The starting design was a nanobody that sat against helices, loops and strands of endonuclease VIII from Gammaproteobacteria, mainly through CDR2 and CDR3. All structures and binding effects described here, however plausible, were computed rather than measured.

Target sequence: MPEGPEIRRAADKLEAAIKGEPLTDAWFAFPQLQPYQSLLIGQRVTHIATRGKALLTHFSGGLTLYSHNQLYGVWRVVDAGEQPASNRVLRVRLQTARKAILLYSASDIEMLTAEQVAHHPFLLRVGQMCWI

Starting nanobody: QVQLVESGGGLVQPGGSLRLSCAASGFTYRIAAMGWYRQAPGKQRELVARFVRGDGPFYADSVKGRFTISGDNAKNTVYLQMNSLKPEDTAVYYCNAHELDLTGTPKVFEYWGQGTQVTVSS

Structure prediction before any mutation:
Amino acid sequence: MPEGPEIRRAADKLEAAIKGEPLTDAWFAFPQLQPYQSLLIGQRVTHIATRGKALLTHFSGGLTLYSHNQLYGVWRVVDAGEQPASNRVLRVRLQTARKAILLYSASDIEMLTAEQVAHHPFLLRVGQMCWI
Amino acid sequence: QVQLVESGGGLVQPGGSLRLSCAASGFTYRIAAMGWYRQAPGKQRELVARFVRGDGPFYADSVKGRFTISGDNAKNTVYLQMNSLKPEDTAVYYCNAHELDLTGTPKVFEYWGQGTQVTVSS
């Protein structure tokens, strides 16, 4: 089964939850991502693209959150303010007035520019770029 | 050295208007966002209005339709026009800016002004 349709369906559920609505909260577990939390408030997720098994969450201010679930990453959609009980480690929370999306367990999470999206090693598929 | 210099605070009657200014200087990289937070006594600081580069303005629900953020990109200055002021708008208003270093993995730096008092009192 091609991985693209399953990843696109996952991205579609996340978009349905928060796309186009202003973020009221943004939370990241990784210290290198935490400085972005306050910058993202008031921005919107404009779309969530897929590239292979990766999700590219685009913000209206021009940055993109790269994430790859690998074997054990899991996204959940919850109501705003809901904090579900979980044995998994929360990595990302993006919240609007109505809903939040939560990423658990994933470790491959980066903030990228548009240029970096074009040149990111896991996003490149052509042979001349593979020796990076 | 980054500096954010606020002005325009003061005392005003309910229904009145004030205009805040914030001039920014000393940035090495591009300014990604500028805007205003406020903090009333005993409350947490809250975002009021913000410009984000490449995006439109954002307003808190409590100020929509009454406050207008505007800017002068050549001067790295933002303004907050506050109309129809209410006693609940009484707070210290802080200028806030984000600087974004794109010369590699993106890095963001956040800066705050010293604050300017706005008091809305009958």
């Amino acid at each position: 089964m091609p991985e693209g349709p399953e990843i696109r369906r996952a991205a579609d559920k996340l978009e349905a939850a928060i796309k186009g609505e202003p973020l009221t909260d943004a939370w990241f577990a990784f210290p290198q991502l935490q400085p972005y939390q306050s910058l993202l408030i008031g921005q919107r997720v404009t779309h969530i693209a897929t590239r292979g098994k990766a999700l590219l969450t685009h913000f209206s201010g021009g940055l993109t959150l790269y994430s790859h679930n690998q074997l054990y990453g899991v996204w959940r959609v919850v109501d705003a303010g809901e904090q579900p009980a979980s044995n998994r480690v929360l990595r990302v929370r993006l919240q609007t007035a109505r809903k939040a999306i939560l990423l658990y367990s994933a470790s491959d999470i980066e903030m990228l520019t548009a240029e970096q999206v074009a040149h990111h090693p896991f996003l490149l598929r052509v042979g001349q770029m593979c020796w990076i | 050295q980054v500096q954010l210099v606020e002005s325009g605070g003061g005392l005003v009657q309910p229904g009145g208007s004030l205009r805040l200014s914030c001039a920014a200087s000393g940035f090495t990289y591009r300014i990604a966002a500028m805007g205003w937070y406020r903090q009333a006594p005993g409350k947490q600081r809250e975002l009021v209005a913000r410009f984000v580069r490449g995006d439109g303005p954002f307003y808190a629900d409590s100020v929509k339709g009454r406050f207008t953020i505007s800017g002068d990109n050549a001067k790295n200055t933002v303004y907050l026009q506050m109309n129809s002021l209410k006693p609940e708008d009484t707070a210290v208003y802080y200028c806030n800016a984000h600087e974004l270093d794109l010369t590699g993995t993106p890095k963001v730096f956040e800066y705050w002004g010293q604050g300017t008092q706005v008091t809305v009192s009958s």

Numbering runs sequentially along each chain. In CDR2, Arg50 hydrogen-bonded to the backbone of target Ser38 and Ile41, Asp55 bonded to target Ser60, and Phe58 lay against target Pro22 and Gly42. In CDR3, His98 and Glu110 both hydrogen-bonded to target Ser38, while Pro106 and Val108 met target Tyr36.

## Variant 1: positions 32 and 104

Ala32→Ser with Gly104→Thr raised predicted affinity, and this variant became the current lead. Both new side chains only grazed the target, and the backbone hydrogen bond from position 104 to target Gln116 disappeared. The pose shifted, however: binder Arg30 gained a bond to the backbone of target Gly61 and binder Phe58 reached target Thr24, while binder Arg50 released target Ile41. The gain may have come from this repositioning, though neither substitution could be credited alone.

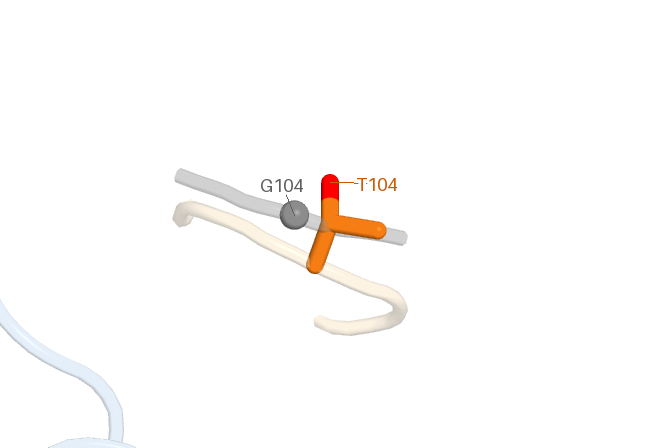
Gly104→Thr is shown with the old side chain gray and the new one orange; target residues, blue in other close-ups, are too distant to appear. Throughout, dashed lines are the polar contacts of just the one model drawn; the text follows the consensus of the predictions, so the two can differ.

## Variant 2: positions 50 and 100

Arg50→Val plus Leu100→Trp gave a far poorer predicted binder, with no reliable placement on the target. In the lead, Arg50 had bonded to the backbone of target Ser38, and Leu100 had rested on target Leu39. A valine side chain cannot donate that bond, and tryptophan may have been too bulky.

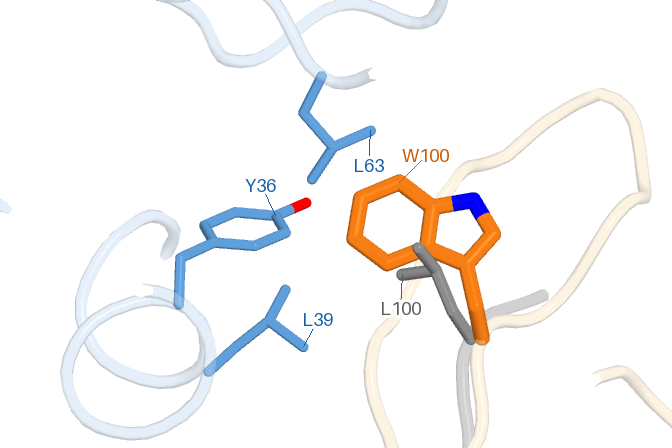
Leu100→Trp is overlaid on the earlier pose beside target Tyr36, Leu39 and Leu63.

## Variant 3: positions 50 and 106

Predicted affinity fell sharply with Arg50→Pro and Pro106→Ile. No convincing complex emerged. Pro106 had nestled among target Tyr36, Leu63, Met111, Leu112 and Thr113, where branched isoleucine might fit less well. Proline at position 50 removed arginine's hydrogen-bond donors and could also have distorted the nanobody's strand.

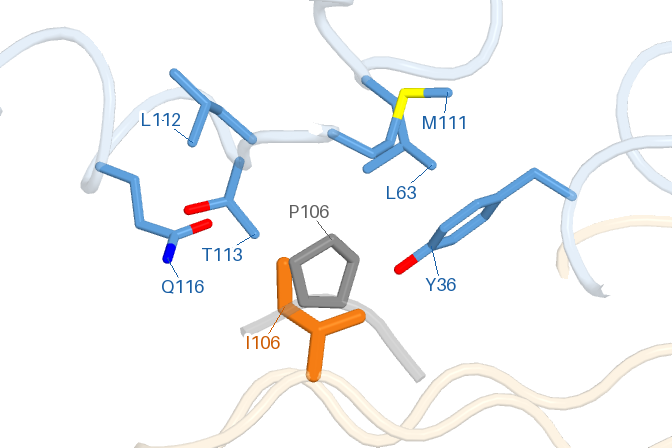
Pro106→Ile is superimposed on the earlier pose among target Tyr36, Leu63, Met111, Leu112, Thr113 and Gln116.

## Variant 4: position 58

Phe58→Ile left predicted affinity about the same and was not kept. The smaller side chain retained target Pro22, Ile41 and Gly42 but no longer reached Thr24. Binder Arg30 lost its hydrogen bond, while binder Arg50 gained bonds to the backbone of target Leu39 and Ile41, perhaps balancing the losses.

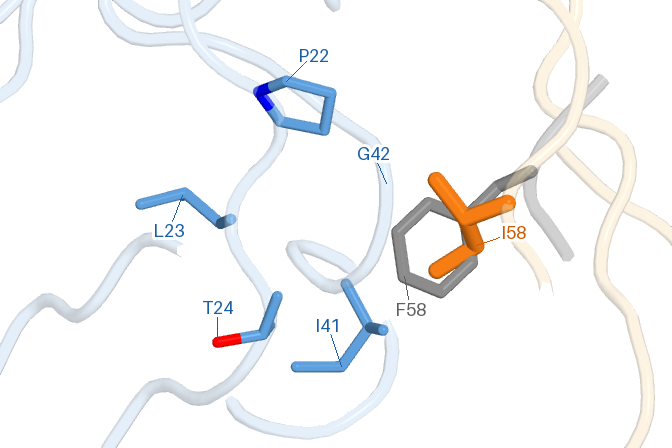
Phe58→Ile appears beside target Pro22, Leu23, Thr24, Ile41 and Gly42.

## Variant 5: position 98

His98→Ile was predicted to improve binding and was carried forward. Isoleucine gave up histidine's hydrogen bond to target Ser38 but still lay against that serine and neighbouring Leu39. Binder Tyr37 and Arg50 now bonded to the serine instead, and Arg50 regained the backbone of target Ile41. A nonpolar residue here apparently preserved packing while letting other groups satisfy the hydroxyl.

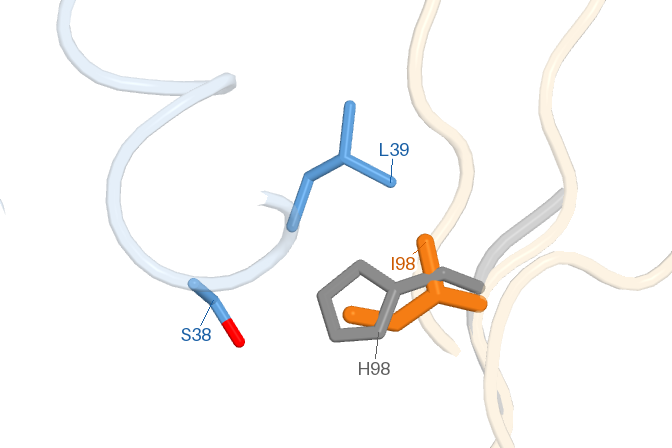
His98→Ile is shown with target Ser38 and Leu39.

## Variant 6: positions 108 and 110

With Val108→Trp and Glu110→Leu, the modelled interaction became much weaker. The pose was too uncertain to interpret. Val108 had fitted against target Pro35, Tyr36 and Leu39, where a large indole ring could plausibly clash. Leucine also could not reproduce the hydrogen bond from Glu110 to target Ser38.

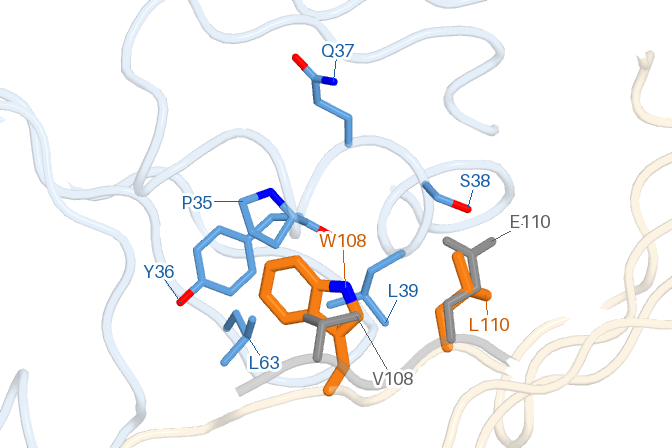
Val108→Trp and Glu110→Leu are laid onto the earlier pose near target Pro35 through Leu39 and Leu63.

## Variant 7: positions 58 and 98

Pairing Phe58→Ile with Ile98→Val was inferior by the score. Position 58 lost target Pro22 and Thr24, position 98 lost target Ser38, and binder Tyr37 no longer bonded to that serine. Since Phe58→Ile alone had been neutral in an earlier lead, the cost probably came from the shorter valine or from shrinking both side chains together.

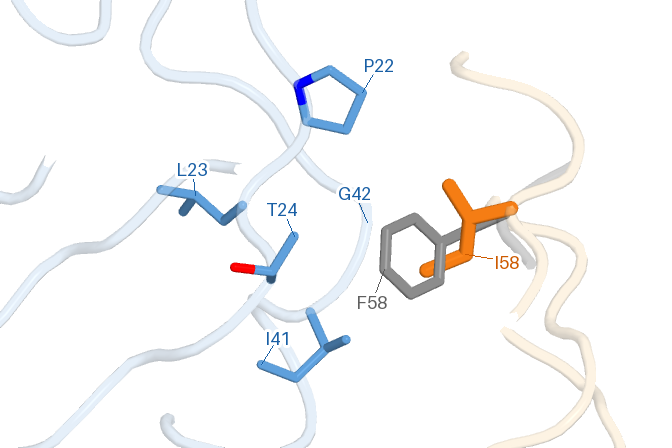
Phe58→Ile is drawn against target Pro22 through Thr24, Ile41 and Gly42.

## Variant 8: position 106

Pro106→Leu was predicted to impair binding. Leucine kept the same packing partners and the backbone hydrogen bond to target Tyr36, so its own contacts did not explain the decline. Nearby, binder Leu102 came away from target Thr113, suggesting that proline's rigid ring had helped to shape CDR3.

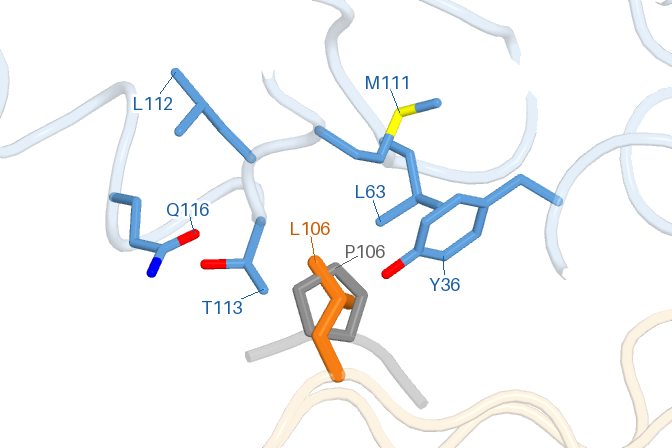
Pro106→Leu appears among target Tyr36, Leu63, Met111 through Thr113 and Gln116.

## Variant 9: position 104

Thr104→Ile made no appreciable difference to predicted binding, so threonine stayed. Both side chains merely brushed target Thr113 and Gln116. At this edge of the interface, threonine's hydroxyl seemed dispensable when another beta-branched residue took its place.

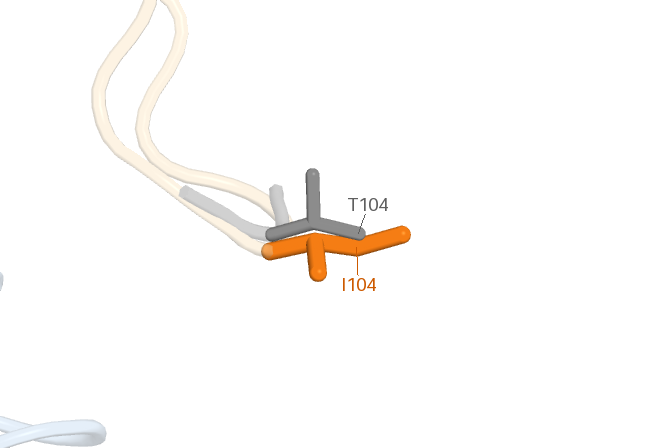
Thr104→Ile is shown with no target residue near enough to draw.

## Variant 10: position 110

After Glu110→Ile, predicted affinity held roughly steady, and the lead was unchanged. The hydrogen bond to target Ser38 gave way to a faint contact, while binder Arg50 gained packing against target Ile41. The serine had other partners in the lead, which may have made glutamate's bond expendable. By inference, tryptophan was the likelier problem in variant 6.

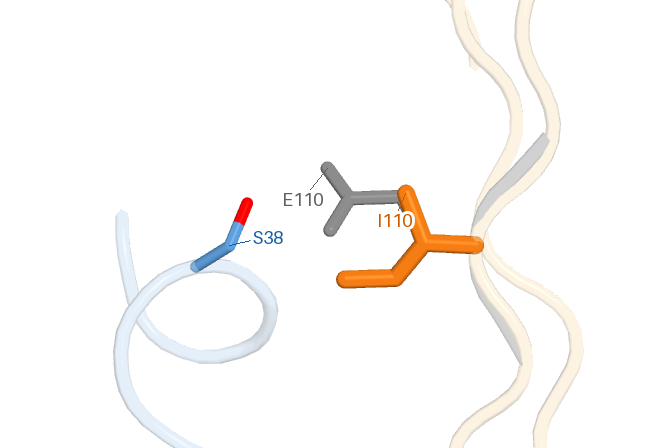
Glu110→Ile is shown next to target Ser38.

## Variant 11: positions 50, 52 and 108

Combining Arg50→Met, Val52→Leu and Val108→Leu lowered predicted affinity greatly and left no trustworthy pose. Methionine is long and flexible, but cannot replace arginine's hydrogen bonds to target Ser38 and Ile41. The leucines also added bulk where Val52 had met target Gly42 and Val108 had met the target helix around Tyr36. Any of these changes could have contributed.

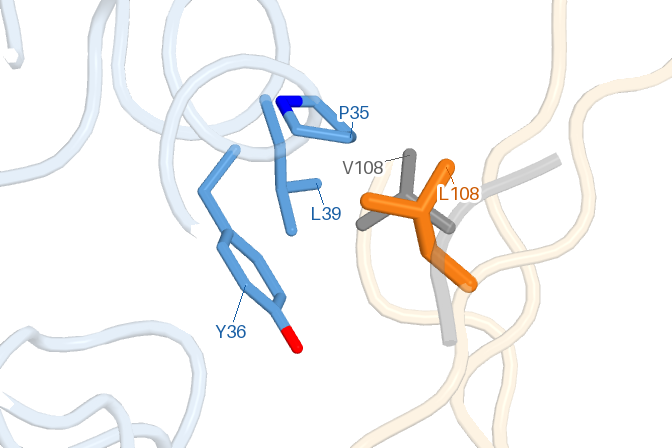
Val108→Leu is drawn with target Pro35, Tyr36 and Leu39.

## Variant 12: positions 53, 105 and 109

Arg53→Tyr, Thr105→Pro and Phe109→Tyr together produced a better predicted binder, which became the current lead. Positions 53 and 109 had no persistent target contact before or after. Position 105 exchanged a glancing contact with target Gln116 for equally light ones with Tyr36 and Met111, and binder Leu100 lost target Leu39. These contacts did not account for the gain. A second proline beside binder Pro106 might have stiffened the loop, but its effect was not isolated.

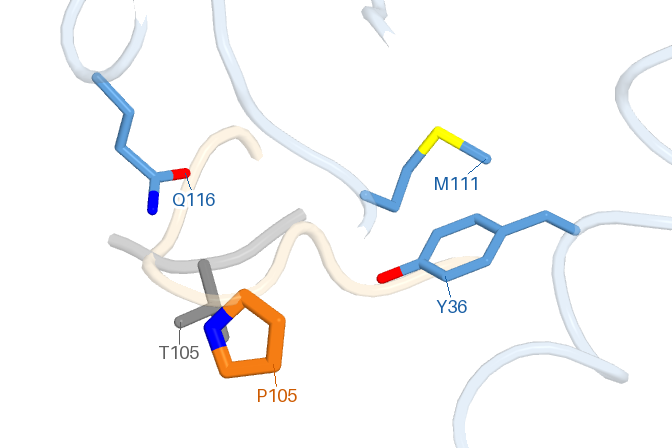
Thr105→Pro appears near target Tyr36, Met111 and Gln116.

## Variant 13: positions 55, 102 and 106

The variant carrying Asp55→Phe, Leu102→Lys and Pro106→Tyr was far inferior by the score. Its position on the target was uncertain. Asp55 had formed a salt bridge with target Arg44 and a hydrogen bond to target Ser60, neither possible for a phenyl ring. Lysine introduced charge where Leu102 had leaned on target Thr113, and tyrosine may have overfilled the proline's site.

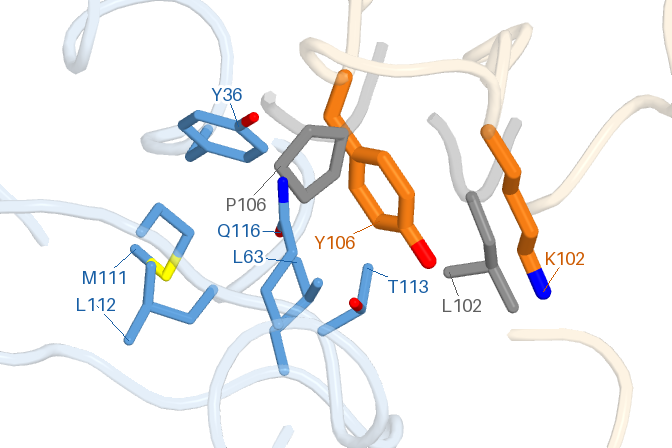
Pro106→Tyr and Leu102→Lys are shown with target Tyr36, Leu63, Met111 through Thr113 and Gln116.

## Variant 14: positions 58 and 104

Phe58→Ile with Thr104→Gly weakened the modelled interaction. Isoleucine again fell short of target Thr24, and glycine lost the packing that Thr104 made against target Gln116 in this lead. Binder Leu102 also left target Thr113, although binder Leu100 regained target Leu39. Glycine's flexibility may have loosened CDR3, but the two effects could not be separated.

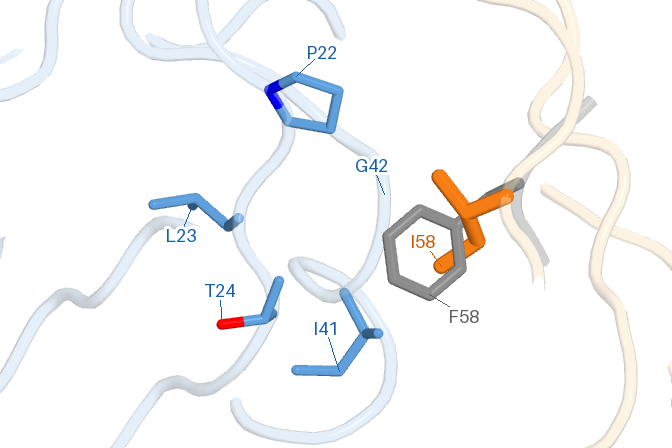
Phe58→Ile is viewed alongside target Pro22, Leu23, Thr24, Ile41 and Gly42.

## Variant 15: positions 58 and 98

Phe58→Arg and Ile98→Pro were predicted to impair binding severely, and yielded no dependable pose. Arginine brought charge to where phenylalanine had covered the largely nonpolar patch around target Pro22 and Ile41. Proline, lacking a backbone NH, may have disturbed the strand that held Ile98 against target Ser38 and Leu39.

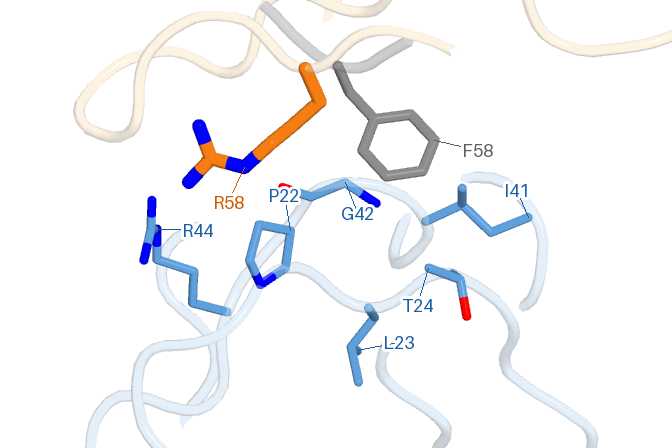
Phe58→Arg is drawn near target Pro22 through Thr24, Ile41, Gly42 and Arg44.

## Variant 16: positions 32, 100 and 108

With Ser32→Asn, Leu100→Ile and Val108→Ile, predicted affinity fell steeply. Asn32 engaged target Leu39 more fully than serine had, Ile100 kept target Leu63, and Ile108 kept target Pro35 and Tyr36 but lost Leu39. Binder Pro106 also lost target Met111. Such modest changes did not readily explain so large a drop, though side-chain shape may matter closely here.

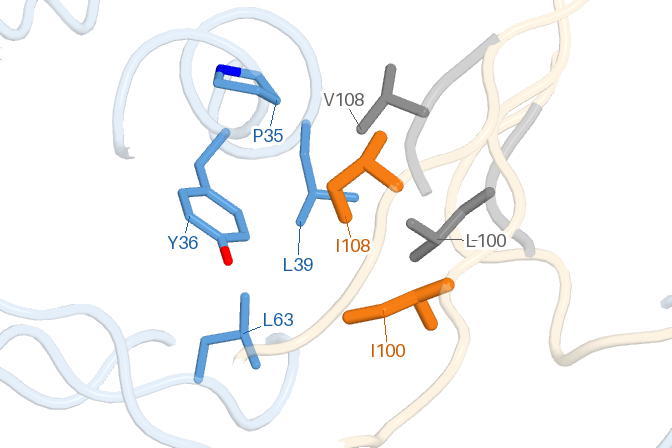
Val108→Ile and Leu100→Ile appear with target Pro35, Tyr36, Leu39 and Leu63.

## The resulting design

Variant 12 was the best overall, a far better predicted binder than the start, with a confidently modelled interface. It carried Ala32→Ser, Arg53→Tyr, His98→Ile, Gly104→Thr, Thr105→Pro and Phe109→Tyr.

Final nanobody: QVQLVESGGGLVQPGGSLRLSCAASGFTYRISAMGWYRQAPGKQRELVARFVYGDGPFYADSVKGRFTISGDNAKNTVYLQMNSLKPEDTAVYYCNAIELDLTTPPKVYEYWGQGTQVTVSS

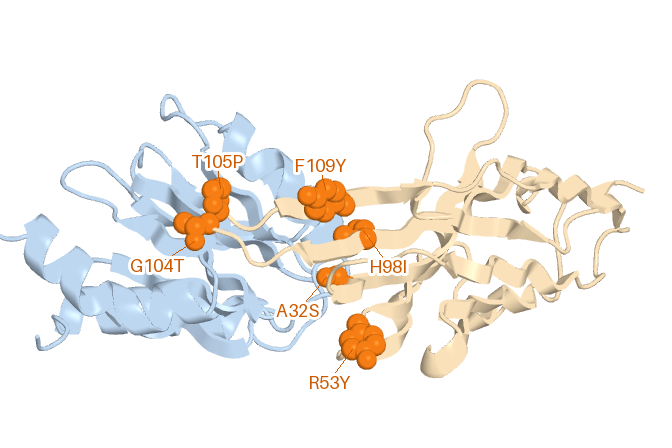
The whole final complex is shown with the target pale blue, the binder pale orange and the side chains that differ from the start as orange spheres.

The predictions favored closely fitted nonpolar CDR3 side chains over target Tyr36, Leu39 and Leu63. Single substitutions supported isoleucine over histidine at binder position 98 and proline over leucine at 106, while support for Leu100 and Val108 came only from combined changes. In CDR2, the favored arrangement had Arg50 donating hydrogen bonds to target Ser38 and Ile41, Asp55 pairing with target Arg44, and a hydrophobic residue, most safely phenylalanine, at 58. Binder positions 104 and 110 tolerated isoleucine.

The predictions argued against removing the binder's polar groups at 50 and 55, placing large aromatics at 100, 106 or 108, or introducing charge at 58 or 102, proline at 50 or 98, or glycine at 104, although each of these was tested only alongside other substitutions.